Researcher: The target is a RidA family protein from Paraburkholderia: MEQSMRYSALGSLTSPKTKQRDNNPTIRPKLRWLMMSGNAHLLSSKRISTSIEEQSENVWRSTIDALEKAGMTVHDIVKVTQYLKLEEHIPLYSAIRDKYLEGAMPASTLLVVPHLDPSSRLVDVEIIAAKDDLEFSTKQ

The starting binder is a nanobody: QLQLVESGGGLVQAGGSLRLSCTASGSTYGMGWFRQGPGKEREFVAVISTRSGSTYYVDSVKGRFTISRDNAKNTLYLQMNSLKSEDTAVYYCAAYVDYGSGGLYWGKGTRVTVSS

Predicted complex (target, then binder):
């Protein structure tokens, strides 16, 4: 059984069908969660870039793609946890991240760690996102 | 809130040299330089760690640019030699003050123009 990347989304339950709110229109929030690890184990022949620039771009592009597939944006991120192998990479990585965050200000933790898997990995990013879906969707 | 003030920008002919300075109002874990050319995105240039002295440069400036820091003055320097027209940009000082947020503080920038 292969284990490479994990996504977790927690939906909320709606009320039973027999229960109605008399104060119409009623907004019924439905909280959805996305928990994403960027720590992918490469089992193919594709090599990870040796460049922190490319790795940082790739990990954030992948994060955006995952959010989009979940119907979310970077503004739905509530927490970012970031692992870098080298301290001197922090300014370059952070500038790339901030470009992708487009002004969003999630809670942020950054650690410098001695090893990432595979050993060519210079950066890894985990996020937690949450979106409050209202019953009146503004999108058809 | 950390303040960063750059100076030393100006007009220089290709092949010339300039030295940029950036003074920080408080302690940092590291400082670096970014630049933004006309119509381009801001790009990384160089960084130096206050704690370890480790440096990292973008490939296009290696051998031409030298980053250094005077810890007593909280001042970062960028010595730019053998300047080329593609080095024309607004140069921004950046700093990080901890690892936890991963956030950067930015100066207002100093303009460097390299004439051919």
């Amino acid at each position: 059984m292969e284990q490479s990347m994990r996504y977790s989304a927690l939906g909320s339950l709606t009320s039973p069908k027999t229960k109605q709110r008399d104060n119409n229109p009623t907004i019924r929030p439905k909280l959805r969660w996305l928990m994403m690890s960027g720590n992918a184990h490469l089992l193919s022949s594709k090599r990870i870039s040796t460049s922190i620039e490319e790795q940082s771009e790739n990990v954030w592009r992948s994060t955006i793609d995952a959010l989009e597939k979940a119907g979310m944006t970077v503004h739905d991120i509530v927490k970012v946890t970031q692992y870098l192998k080298l301290e001197e990479h922090i300014p370059l990585y952070s500038a790339i991240r901030d470009k992708y965050l487009e002004g969003a200000m999630p809670a942020s933790t950054l650690l410098v760690v001695p090893h990432l898997d595979p050993s060519s990995r210079l950066v890894d990013v985990e996020i937690i996102a949450a979106k409050d879906d209202l019953e009146f969707s503004t999108k058809q | 809130q950390l303040q960063l003030v750059e100076s030393g920008g100006g007009l220089v002919q290709a092949g010339g040299s300039l030295r940029l300075s950036c003074t920080a109002s408080g302690s940092t874990y590291g400082m670096g330089w970014f630049r933004q050319g006309p119509g381009k995105e801001r790009e990384f240039v160089a960084v130096i760690s206050t704690r370890s002295g480790s440096t990292y440069y973008v490939d296009s400036v290696k051998g031409r640019f030298t980053i250094s820091r005077d810890n007593a003055k909280n001042t970062l320097y960028l010595q730019m030699n053998s300047l080329k027209s593609e080095d024309t940009a607004v140069y921004y000082c950046a700093a990080y003050v901890d690892y936890g947020s991963g956030g950067l503080y930015w100066g207002k920038g100093t303009r460097v123009t390299v004439s051919s």

How does it sit?

Modeller: Both the structures and the effects on binding are computed, not measured. Numbering is sequential along each chain, with no antibody scheme. The binder's Phe34, Phe44, Val47, Tyr56, Tyr96, Leu104 and Trp106 cover a helical stretch of the target from Glu88 to Ala95. Its Tyr99 and Gly100 form backbone hydrogen bonds with a target strand, and its Glu41 makes a salt bridge with target Lys99.

Researcher: Does arginine in place of the binder's Ser49 improve binding, or is it a liability?

Modeller: Neither; it is predicted to be neutral. A hydrogen bond to target Glu87 becomes a salt bridge, apparently an even trade. The start remains the working design.

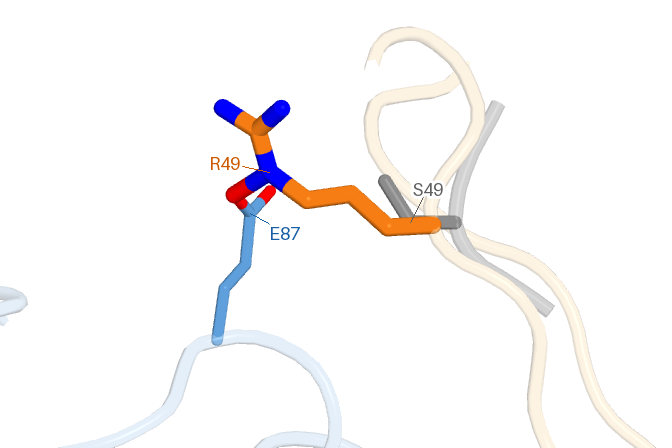
Arginine in place of Ser49 beside target Glu87, with the old side chain gray, the new orange and the target blue. Here and below, any dashes link polar atoms that lie close in one sampled model; the text counts only contacts that most of the models share.

Researcher: Do arginine in place of Val47 and leucine in place of Ser54 weaken or strengthen the grip?

Modeller: They weaken the predicted grip and are dropped. Both original residues touch target Glu88, and Val47 also meets target Pro91. The variant has no reliable placement, so contacts cannot single out either substitution.

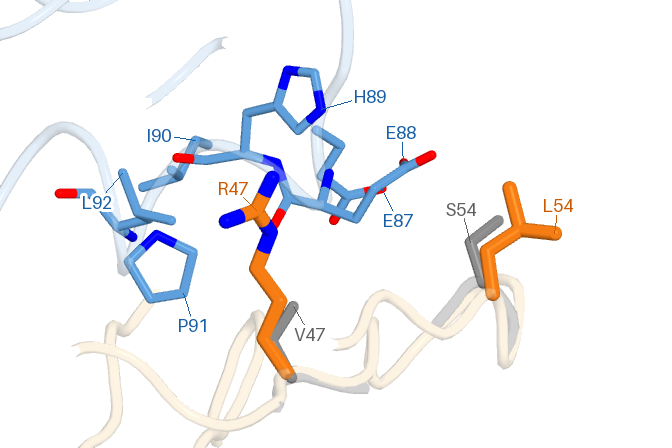
Arginine in place of Val47 and leucine in place of Ser54, overlaid on the earlier pose beside target Glu87 through Leu92.

Researcher: Which way does affinity move with leucine in place of Tyr96 and aspartate in place of Gly102?

Modeller: Upward, in the prediction. Leu96 keeps tyrosine's contact with target Ile90 but gives up Pro91, while Asp102 finds no steady partner. A smaller hydrophobic residue may fit better at 96, though neither substitution is isolated. Both enter the working design.

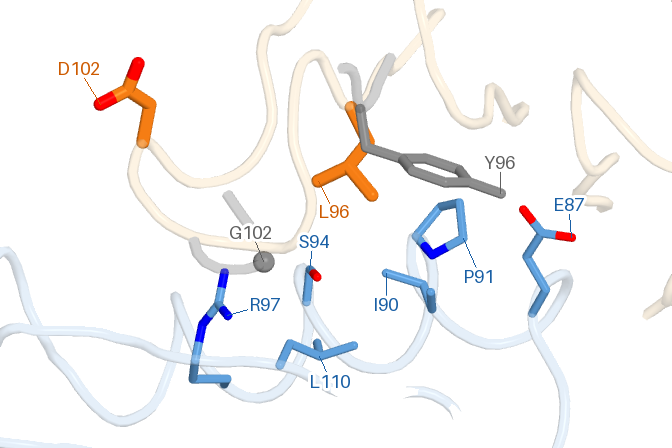
Leucine in place of Tyr96 and aspartate in place of Gly102, with target Ile90, Pro91 and Arg97.

Researcher: Threonine in place of both Arg51 and Ser52: gain, loss or wash?

Modeller: A large predicted loss, so neither stays. In the working design, Arg51 forms a salt bridge with target Glu87, which Ser52 only grazes. Removing that charge pair may matter, but the variant's placement is too uncertain to tell.

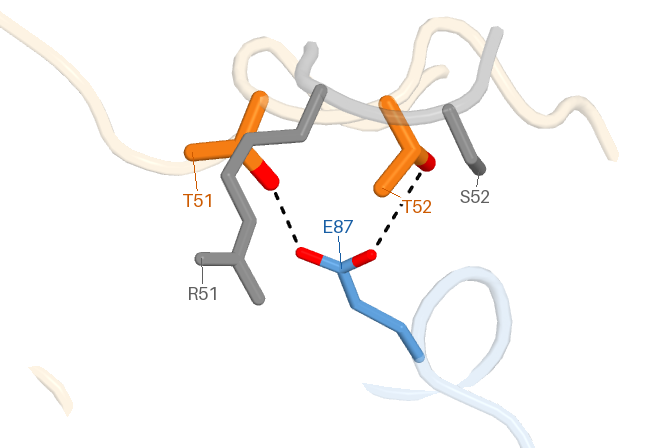
Threonine in place of both Arg51 and Ser52, with target Glu87.

Researcher: What comes of leucine in place of Tyr29 and asparagine in place of Gly30?

Modeller: A large reduction in expected binding, and both are discarded. Tyr29 hardly reaches target Glu87, and Gly30 hardly reaches target Pro91. With no dependable pose afterward, these faint contacts leave the drop unexplained.

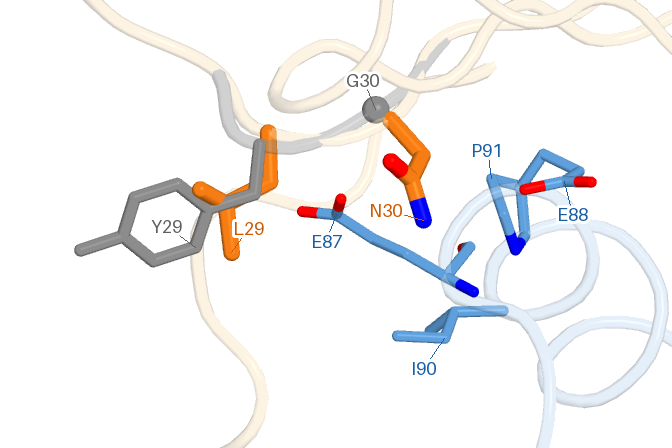
Leucine in place of Tyr29 and asparagine in place of Gly30, overlaid on the earlier pose near target Glu87 and Pro91.

Researcher: Do tyrosine in place of Leu96 and glutamine in place of Leu104 help or hurt?

Modeller: They hurt predicted binding badly and are left out. Leu96 meets target Ile90, and Leu104 rests on target Pro91, Ser94 and Ala95; the variant has no trustworthy pose. Polar glutamine may suit that mostly nonpolar patch poorly, though tyrosine could contribute.

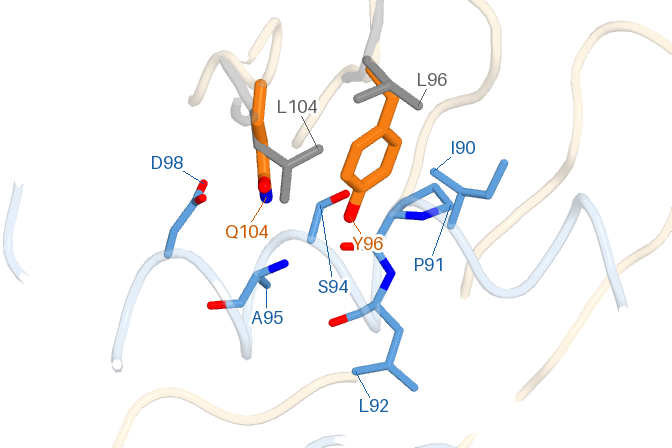
Tyrosine in place of Leu96 and glutamine in place of Leu104, overlaid on the earlier pose near target Ile90, Pro91 and Ala95.

Researcher: Does arginine in place of Thr55 loosen or tighten the grip?

Modeller: It greatly loosens the modelled grip, so threonine stays. Thr55 merely brushes target Glu88, and the variant cannot be placed reliably. The contacts offer no explanation, but a nearby acid evidently does not guarantee that positive charge helps.

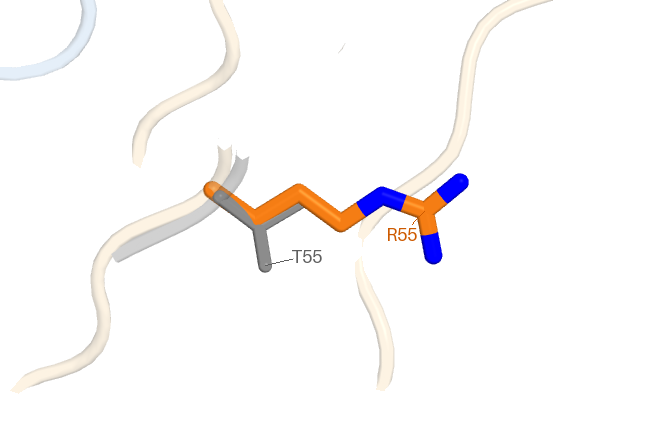
Arginine in place of Thr55, with no target residue close enough to draw.

Researcher: Where does affinity go with methionine in place of Ser49?

Modeller: Upward, as computed, and Met49 joins the working design. It loses serine's hydrogen bond to target Glu87 but still lies against Glu87 and Glu88, while the binder's Val47 and Tyr56 gain contact with that same Glu88. A flexible, uncharged chain may suit the glutamates' carbon stems.

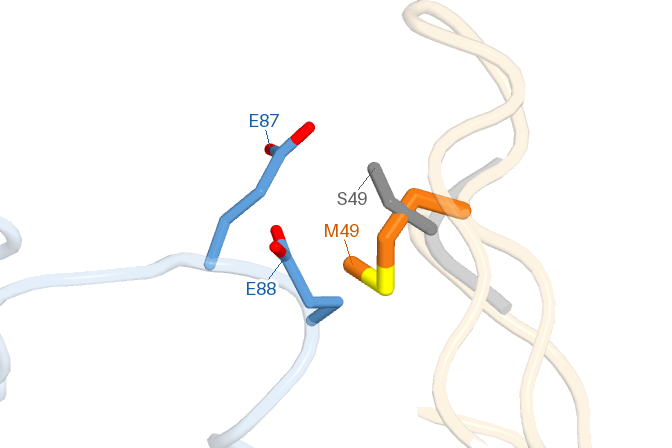
Methionine in place of Ser49, with target Glu87 and Glu88.

Researcher: Phenylalanine in place of Tyr99 and glycine in place of Asp102: gain, loss or wash?

Modeller: A predicted gain, and both carry forward. Phe99 keeps tyrosine's contacts with target Ile90 and Val112. Whereas Asp102 only skims target Met105, Gly102 hydrogen-bonds through its backbone to target Ser94 and Arg97. The binder's Gly100 also gains a backbone bond to target Leu110, and Ser101 to target Arg97 and Ser108. Glycine may let the loop settle, although this round cannot apportion credit.

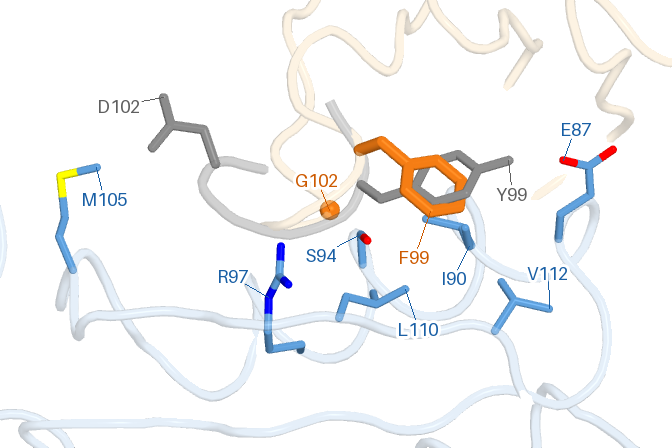
Phenylalanine in place of Tyr99 and glycine in place of Asp102, with target Ile90, Ser94, Arg97 and Val112.

Researcher: What is the outcome of tyrosine in place of Leu96 and methionine in place of Gly102?

Modeller: A reduction in predicted binding, so neither is kept. Tyr96 still meets target Ile90, and Met102 touches target Arg97, Met105, Pro106 and Ser108. However, the backbone bonds from binder positions 100 to 102 vanish, which may outweigh the added packing.

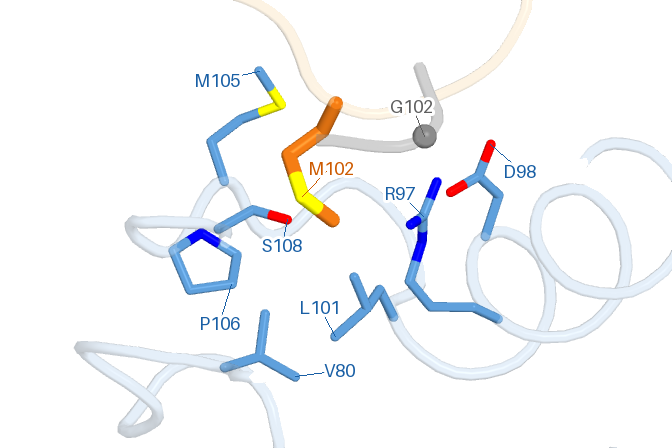
Methionine in place of Gly102 near target Arg97, Met105, Pro106 and Ser108, with the old binder overlaid on the new pose.

Researcher: Are histidine in place of Thr55 and tryptophan in place of Gly102 an improvement or a liability?

Modeller: A predicted liability; the working design stands. His55, like threonine, scarcely reaches target Glu88. Trp102 spreads over target residues including Val80, Leu101 and Met105 and bonds to the Pro106 backbone, but glycine's bonds disappear, as do the loop's bonds to target Leu110 and Ser108. Bulk may again displace the loop.

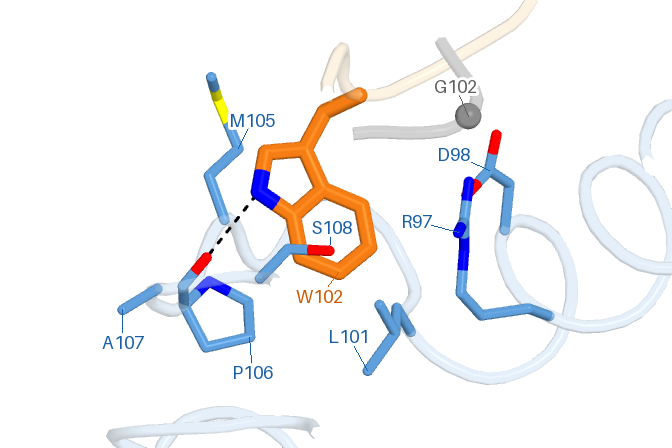
Tryptophan in place of Gly102 near target Arg97, Leu101, Met105 and Pro106, with the old binder overlaid on the new pose.

Researcher: Which direction does affinity take with tyrosine in place of Leu96 and aspartate in place of Gly100?

Modeller: Downward, by prediction, and both are dropped. Position 96 keeps its contact with target Ile90, but Asp100 loses the backbone bond to target Leu110 and only grazes Ser108. Neighbouring loop bonds also go, and either substitution could be responsible.

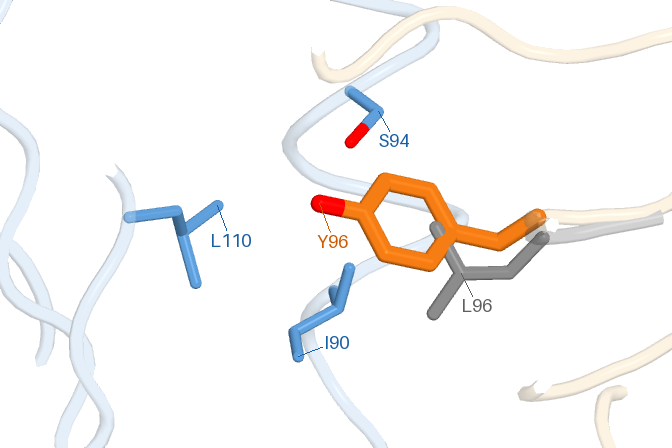
Tyrosine in place of Leu96, with target Ile90, Ser94 and Leu110.

Researcher: Do lysine in place of Thr55 and phenylalanine in place of Leu96 weaken or strengthen the hold?

Modeller: They weaken the computed hold and are not retained. Position 55 still just brushes target Glu88, and 96 still rests on target Ile90, so the contacts do not explain the decline.

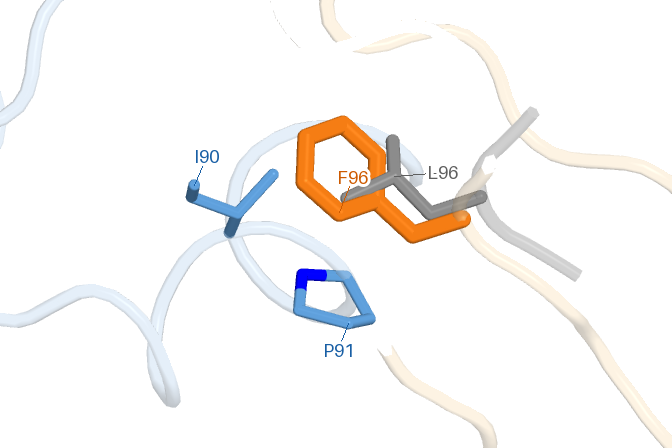
Phenylalanine in place of Leu96, with target Ile90 and Pro91.

Researcher: Tryptophan in place of Val47 and arginine in place of Ser52: gain, loss or wash?

Modeller: A large predicted loss, so both go. Arg52 turns a hydrogen bond with target Glu87 into a salt bridge, and Trp47 retains target Pro91. Yet binder positions 47, 49 and 54 all lose target Glu88, perhaps because tryptophan wedges the surfaces apart.

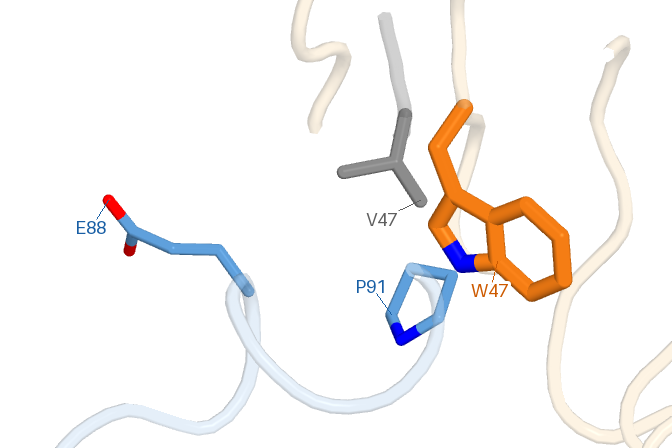
Tryptophan in place of Val47, with target Glu88 and Pro91.

Researcher: What happens to binding with threonine in place of Ser101?

Modeller: No meaningful shift is predicted, and serine stays. Threonine preserves the backbone bonds to target Arg97 and Ser108, and its extra packing against the latter seems to add little.

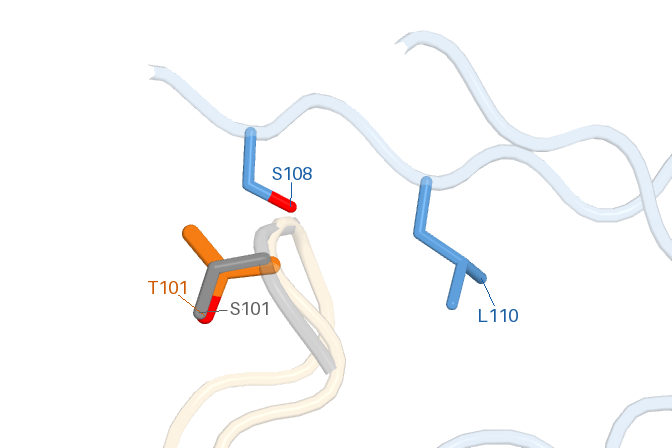
Threonine in place of Ser101, with target Ser108 and Leu110.

Researcher: Do alanine in place of Val47 and glutamate in place of Gly100 improve binding or impair it?

Modeller: Neither; the pair is modelled as neutral and is not adopted. Ala47 loses target Glu88 but keeps Pro91. Glu100 preserves the backbone bond to target Leu110, suggesting that this bond matters more than having glycine there.

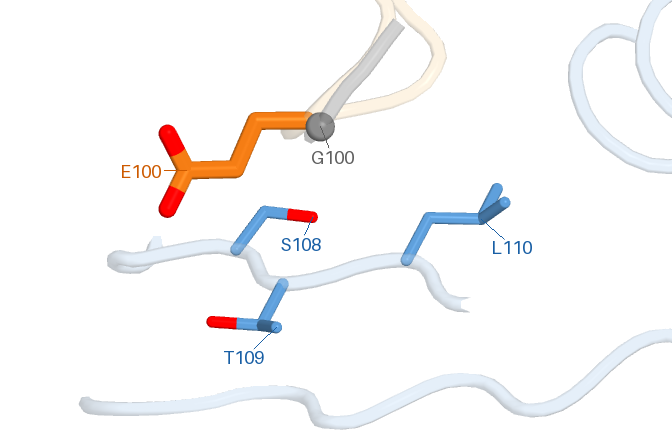
Glutamate in place of Gly100, with target Ser108, Thr109 and Leu110.

Researcher: Which way does affinity move with glutamate in place of Gly103?

Modeller: Predicted affinity stays put, as does the working design. Like glycine, Glu103 only skims target Arg97, forming no salt bridge despite their opposite charges.

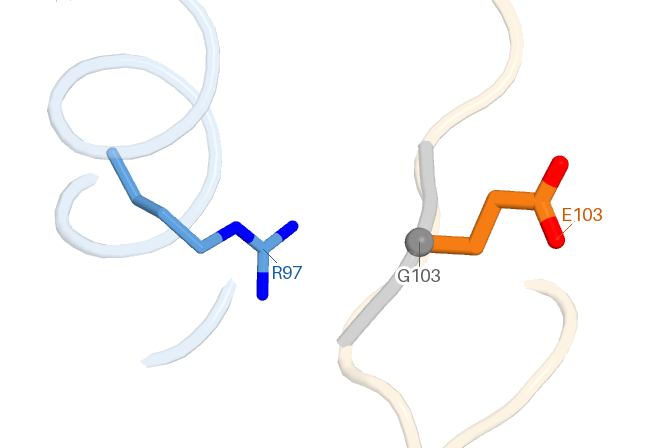
Glutamate in place of Gly103, with target Arg97.

Researcher: Which design ranks best overall?

Modeller: The one carrying Met49, Leu96 and Phe99, with position 102 back at its starting glycine. Its predicted binding is far better than the start's, with moderate confidence in the interface.

Its sequence is: QLQLVESGGGLVQAGGSLRLSCTASGSTYGMGWFRQGPGKEREFVAVIMTRSGSTYYVDSVKGRFTISRDNAKNTLYLQMNSLKSEDTAVYYCAALVDFGSGGLYWGKGTRVTVSS

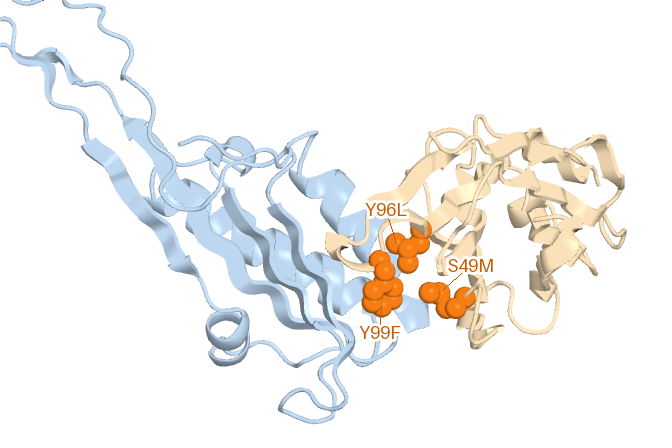
The whole final complex, target pale blue and binder pale orange, with binder Met49, Leu96 and Phe99 as orange spheres.

Researcher: What does this target want from a binder?

Modeller: The predictions favor hydrophobic cover for its helical face: leucine at 96 and phenylalanine at 99 against target Ile90, and a compact residue at 47 and leucine at 104 against target Pro91. Around target Glu87 and Glu88, they favor methionine at 49, with Arg51, Ser52 and Thr55 retained. They also favor a loop at 100 to 102 that bonds through its backbone to target Ser94, Arg97, Ser108 and Leu110, with glycine at 102 and some latitude at 100 and 101.

They argue against arginine at 55 and, less certainly because the substitutions come paired, against bulk at 47 or 102, aromatic rings at 96, aspartate at 100, glutamine at 104 and replacing Tyr29 and Gly30 together.